# Tuning a minibinder against an archaeal AsnC-type protein

The starting design is a 91-residue minibinder that lays its first strand alongside a strand of the target and rests two helices on the neighbouring surface. The target is an HTH asnC-type domain-containing protein from Candidatus Bathyarchaeota archaeon. All structures and binding outcomes here are computed, not measured.

Target sequence: MGVQGITKVLDEIDVKIIKHLLKDARKKFSDIAQECGVSTTTIRNRFKKMEKDGIIIGSTALVAPKELGYETVVSIYLNMKPEGVQKLIEQLKGLELFSIHYDLAKRMNVHIELYLKENKELQRITQKIRQNEAVMEMEITLWLNDFTFPENIPVDYLKKM

Starting binder: MLIIKLKITWPRKTDDLPPDVEVFIFLDDPEIARKLEDRLREIKEEGIEVARDIMDGNEDADEKFKELEKMVKEVPEVVKRLREERKRRKR

A model of the two together, with the target as the first chain:
């Protein structure tokens, strides 16, 4: 028995479940079921199947890092050899990682997003990463203004601000 | 759309060369960008200094960074005001 690499097929109900949960992961299955014209059990079973199939991989809270004292958002872009990625992960242990992404089709093939409280951390982190022999290029972006992502940013999260 | 950010780049691994530092500013409204030219230039000049202080490990870099953030946070309000003034003129 082998699992083929064929993309899973999503129907209209599956898409509606995903869209609702992208806006509010706490949305009740009963409310989704009412909109879709099906039973709550149907929605629950579709959700569980999408979890099992790896289509829905989790949910999490969106937190305002500034309210926790993290004033600086830092993006780090690396051009690095793949054999160094495990060492990179170890070098970043204990940091406030927000995300790390790999895109093997691009020259800048690793993207790290961090939250920092102090500029000393940036100097230390950059020095540490540059000691990794697999890192060939590094670009750091410090974001100075807020920018709005597309309209799929949850509105209720922004109301406290 | 307004984007203001500091970019610090090591394009090749070198032991002792300092990084390239750039302040990237994008405003998708050329008329308003021209009206804000002096303010944006000031932000660019201060941003370059702050980025270098950060990478040099200067003790007061955090305070200077906060002052730079204050300068940057004023820009969206000025842009909004100038856009509203332009709307009234076109009526």

Binder residues Ile4, Leu6, Ile8 and Trp10 make backbone hydrogen bonds with target Leu144, Leu142, Ile140 and Met138, respectively. The binder's Ile4, Leu6, Phe65, Leu68 and Val72 side chains gather around target Leu144. Each round mutates the parent sequence, meaning the best design so far, and is judged against it.

## Round 1: W10I + F65N

The W10I + F65N mutations are predicted to compromise affinity. Binder Trp10 lies against target Thr126, Arg130, Met138 and Ile140, whereas isoleucine reaches only Arg130 and Met138. Binder residue 65 leaves target Thr72 and Leu144 for Asn119, and the binder shifts. Lost hydrophobic contact is a plausible cause, though neither mutation is isolated.

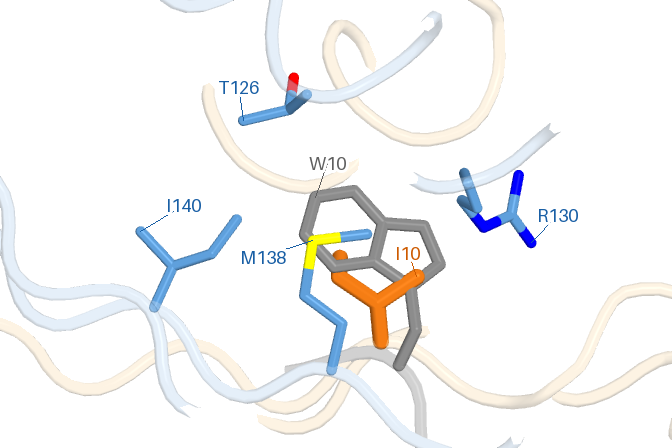
W10I, with the old side chain gray, the new one orange, and target Thr126, Arg130, Met138 and Ile140 blue. Here and below, any dashes link polar atoms that lie close in one sampled model; some don't hold up in repeat predictions, and the text doesn't count them.

## Round 2: K66Y

For this binder, K66Y is predicted to be binding-neutral. Lys66, on its second helix, only grazes target Glu71, and tyrosine finds no lasting partner, so there seems little to lose.

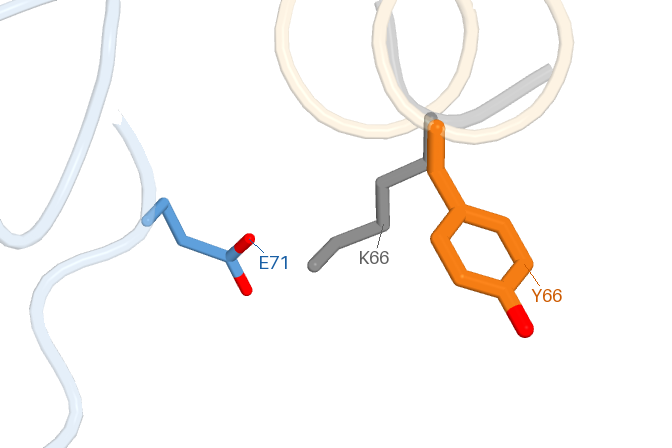
K66Y beside target Glu71.

## Round 3: P11N

P11N in the binder is expected to raise affinity greatly. Proline only brushes target Met136 and Glu137, while asparagine hydrogen-bonds to Glu137. Next door, binder Arg12 gains hydrogen bonds to the backbone of target Arg130 and Asn132, as binder Lys13 releases Asn132 and Met136. Removing the rigid ring may let the loop settle differently. This becomes the parent sequence.

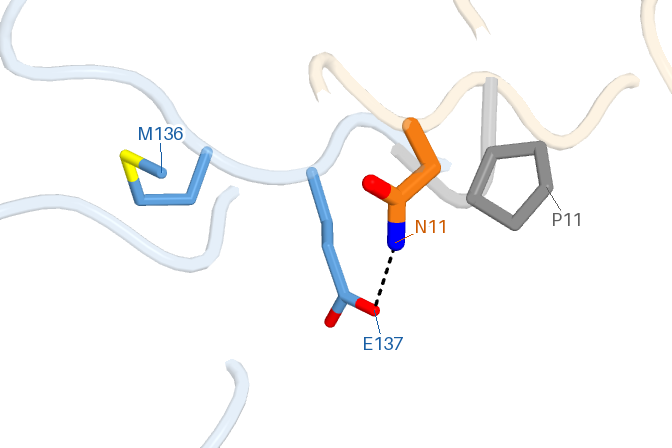
P11N with target Met136 and Glu137.

## Round 4: K5P + K13E

The K5P + K13E mutations compromise predicted affinity. Binder Lys5 rests on target Thr141 and Trp143, and proline keeps only Trp143. Binder residue 13 has no stable contact either way. Proline lacks a backbone NH and suits strands poorly, making it the likelier culprit.

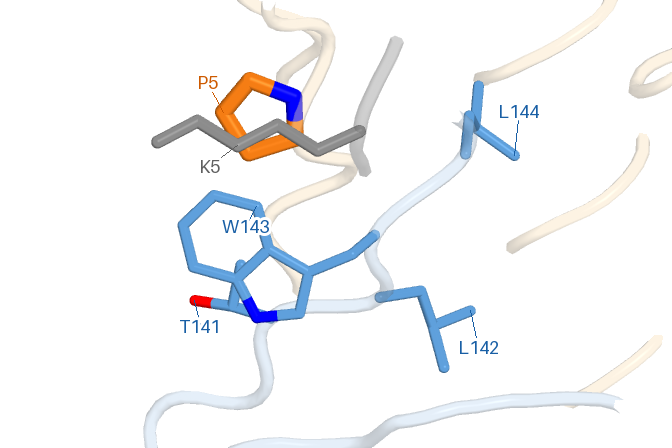
K5P opposite target Thr141 through Leu144.

## Round 5: L6Y

For this binder, L6Y is predicted to hinder binding. Tyrosine keeps leucine's backbone pairing and its contacts with target Leu142 and Leu144, but binder Ile4 loses its packing against Leu144. The larger, more polar ring may crowd this hydrophobic cluster.

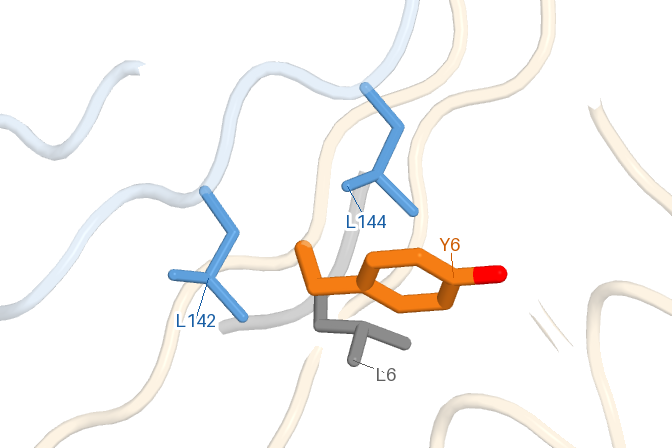
L6Y against target Leu142 and Leu144.

## Round 6: K7Y + I54K

K7Y + I54K in the binder is expected to lower affinity. Position 7 trades a salt bridge with target Glu139 for contact with Thr141. On the first helix, binder Lys54 hydrogen-bonds to the backbone of target Asn119 but gives up isoleucine's contacts with Leu122 and Gln123. Either change could be responsible.

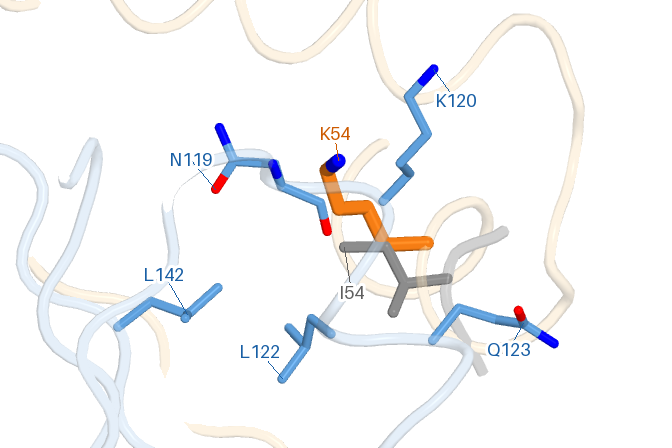
I54K near target Asn119, Leu122 and Gln123.

## Round 7: I4H

The I4H mutation is predicted to compromise affinity. Histidine preserves the pairing and packing with target Leu144 and even adds a hydrogen bond to Asn145, so the contacts don't explain the loss. Perhaps a polar ring is a poorer neighbour for leucine.

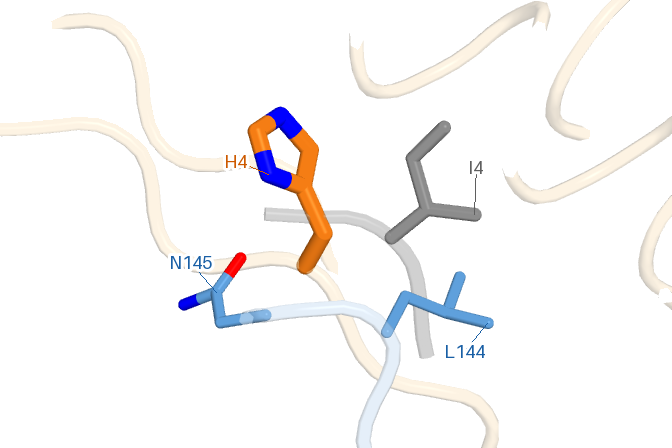
I4H beside target Leu144 and Asn145.

## Round 8: K5I + L6F

For this binder, K5I + L6F hinders modelled binding. Position 5 keeps target Trp143 but loses Thr141, while position 6 still touches Leu142 and Leu144. The resemblance to L6Y suggests that an aromatic ring fits poorly here, although K5I may contribute.

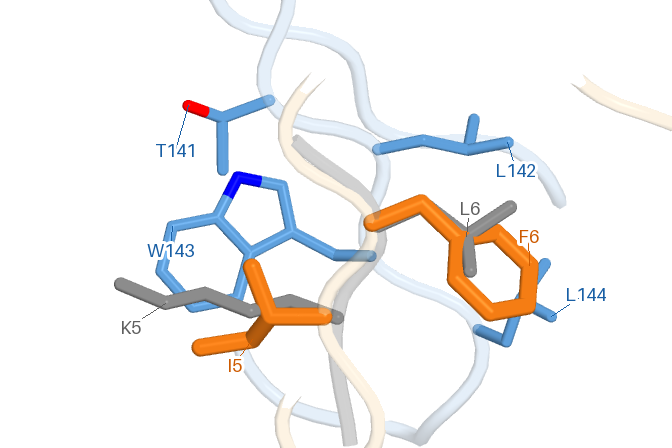
K5I + L6F along target Thr141 through Leu144.

## Round 9: F65S + P76Q

F65S + P76Q in the binder is expected to leave affinity intact. Serine replaces phenylalanine's packing against target Asn119 and Leu144 with a hydrogen bond to Asn119. Binder residue 76 goes from no lasting contact to skimming target Asn145. The ring looks dispensable, at least in this combination, and the parent sequence stays.

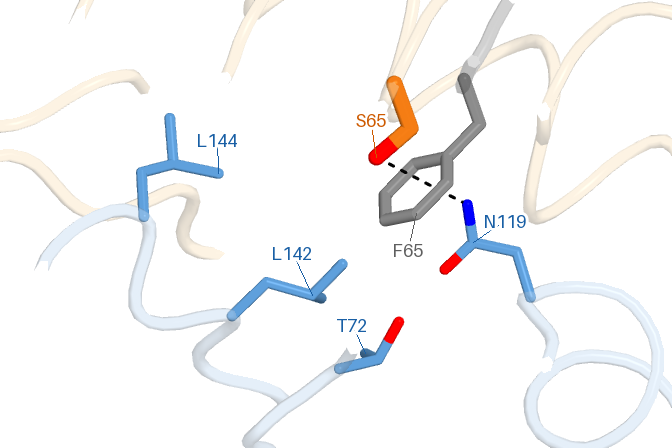
F65S with target Thr72, Asn119, Leu142 and Leu144.

## Round 10: A51G

The A51G mutation spares predicted affinity. Neither residue holds a contact with the target from this spot in the binder's first helix, and the small packing changes elsewhere appear to matter little.

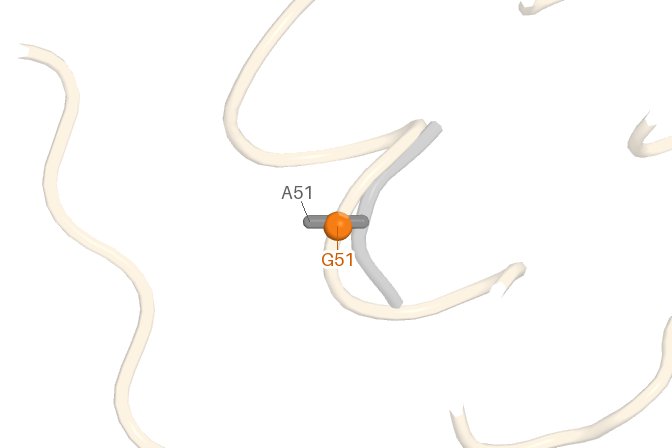
A51G, with no target residue near enough to draw.

## Round 11: K5P + K7E

For this binder, K5P + K7E is predicted to hinder binding. Proline again loses target Thr141. Binder Glu7 touches that threonine, but replaces the salt bridge to target Glu139 with a close pair of negative charges. Both repulsion and strand strain are plausible costs.

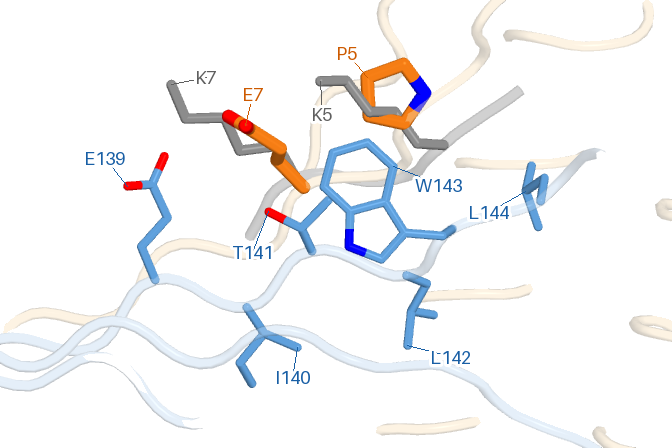
K5P + K7E opposite target Glu139 through Leu144.

## Round 12: I54L

I54L in the binder is expected to leave affinity intact. Isoleucine sits against target Asn119, Leu122 and Gln123, while leucine makes only glancing contact with Asn119, Gln123 and Leu142. A snug fit seems optional here.

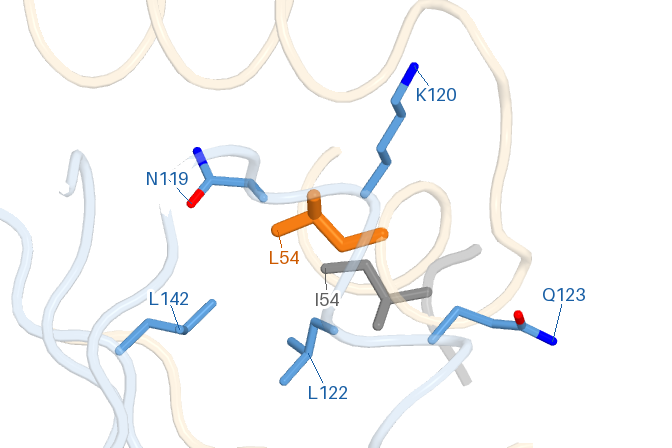
I54L near target Asn119, Leu122, Gln123 and Leu142.

## Round 13: N58S

The N58S mutation is predicted to spare affinity. This binder loop residue loses its backbone hydrogen bond to target Gln123 and now hardly reaches it, suggesting that the bond contributes little.

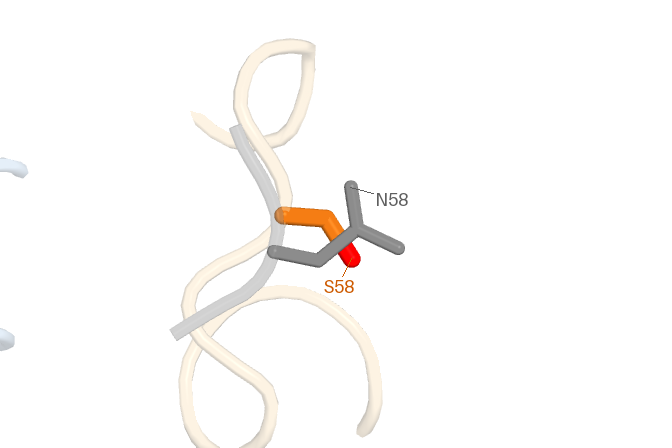
N58S, with no target residue within drawing range.

## Round 14: R12V

For this binder, R12V is predicted to hinder binding severely. Valine retains the pairing and packing with target Met136, but cannot supply arginine's hydrogen bonds to the backbone of Arg130, Asn132 and Val135. Binder Trp10 and Asn11 also lose target Glu137. The arginine probably anchors this whole end of the strand.

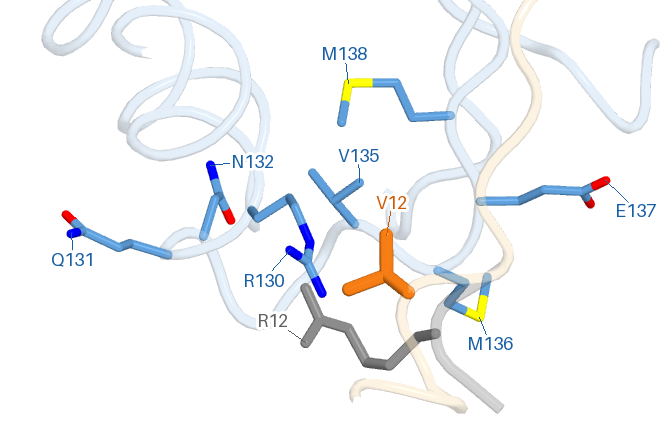
R12V beside target Arg130, Asn132, Val135 and Met136.

## Round 15: L6V + E69Q

L6V + E69Q in the binder is expected to raise affinity. Valine, a good strand former, keeps target Leu142 and releases Leu144. Binder Glu69 has no stable partner, whereas glutamine hydrogen-bonds to target Thr72 and Asn119 and may ease repulsion near Glu71. Either mutation could drive the gain, which comes despite binder Lys7 losing its salt bridge. Both join P11N in the parent sequence.

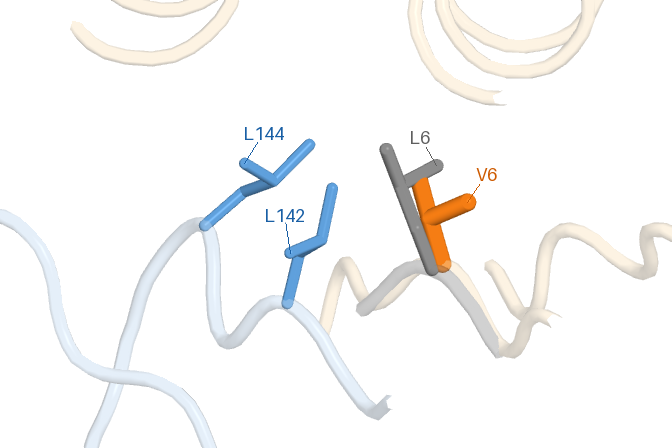
L6V with target Leu142 and Leu144.

## Round 16: L2A + R12M

The L2A + R12M mutations sharply compromise predicted affinity. Alanine largely gives up leucine's hold on target Asn145. Methionine nestles against target Arg130, Val135, Met136 and Met138, but its side chain cannot donate arginine's hydrogen bonds. The binder shifts, and its Trp10 and Asn11 again lose target Glu137. Given R12V, position 12 is the main suspect.

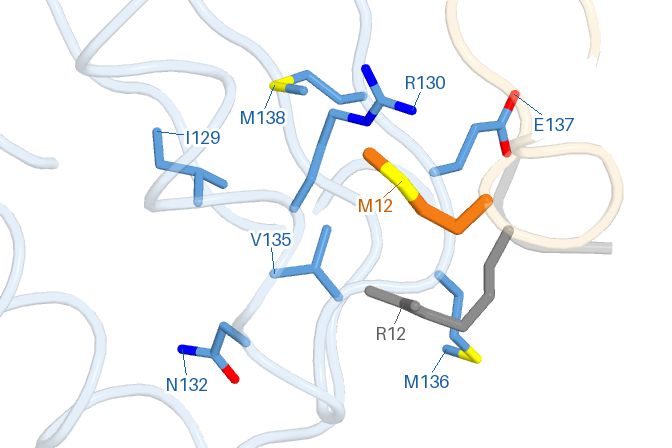
R12M among target Arg130, Asn132, Val135, Met136 and Met138.

## Round 17: A61F

For this binder, A61F is computed to be binding-neutral. Alanine, on the second helix, just reaches target Gln123, while phenylalanine covers Asn119, Lys120 and Gln123. Extra hydrophobic contact may earn little on such a polar patch, and the mutation is not kept.

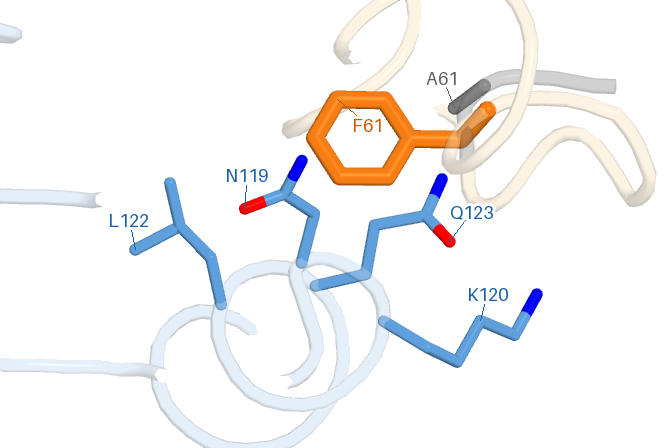
A61F near target Asn119, Lys120, Leu122 and Gln123.

## Round 18: K5Y

K5Y in the binder is expected to leave affinity intact. Tyrosine spans target Thr141 and Trp143 just as lysine does, suggesting that reach matters more than charge here. The parent sequence stays.

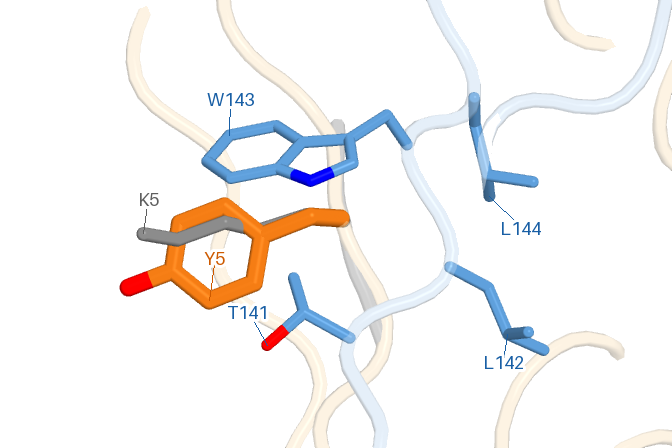
K5Y opposite target Thr141 through Leu144.

## The final design

The best design carries P11N + L6V + E69Q and is predicted to bind far better than the starting one, with a confidently modelled interface.

Final binder: MLIIKVKITWNRKTDDLPPDVEVFIFLDDPEIARKLEDRLREIKEEGIEVARDIMDGNEDADEKFKELQKMVKEVPEVVKRLREERKRRKR

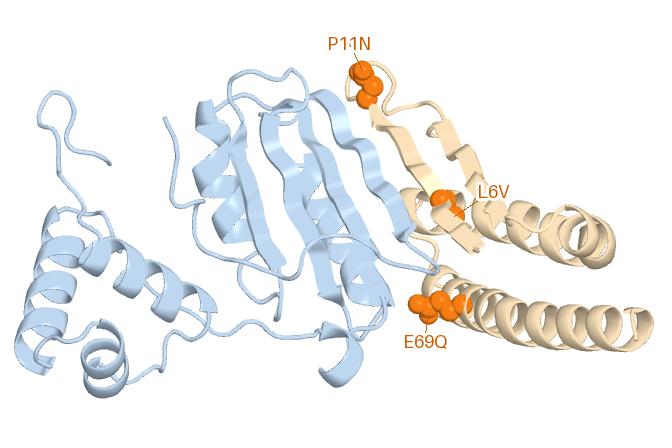
The final complex, with the target pale blue, the binder pale orange, and the P11N, L6V and E69Q side chains as orange spheres.

## What this target wants

The predictions favor a binder strand paired along target Met138 to Leu144 and ending in a polar anchor. Binder Asn11 engages target Glu137, and binder Arg12 bonds to the backbone of target Arg130, Asn132 and Val135. The largest swings all involve these two binder positions.

Toward target Leu142 and Leu144, the predictions favor aliphatic side chains at binder positions 4 and 6, with Val6 and Gln69 supported only as a pair. Binder position 5 accepts lysine or tyrosine, and Lys7 and Trp10 are worth keeping, though both are changed only in combinations. The helices look more forgiving.

In the binder, avoid a hydrophobic replacement for Arg12, aromatic rings at 6, histidine at 4 and proline at 11. On weaker evidence, also avoid proline at 5 and an acid facing target Glu139.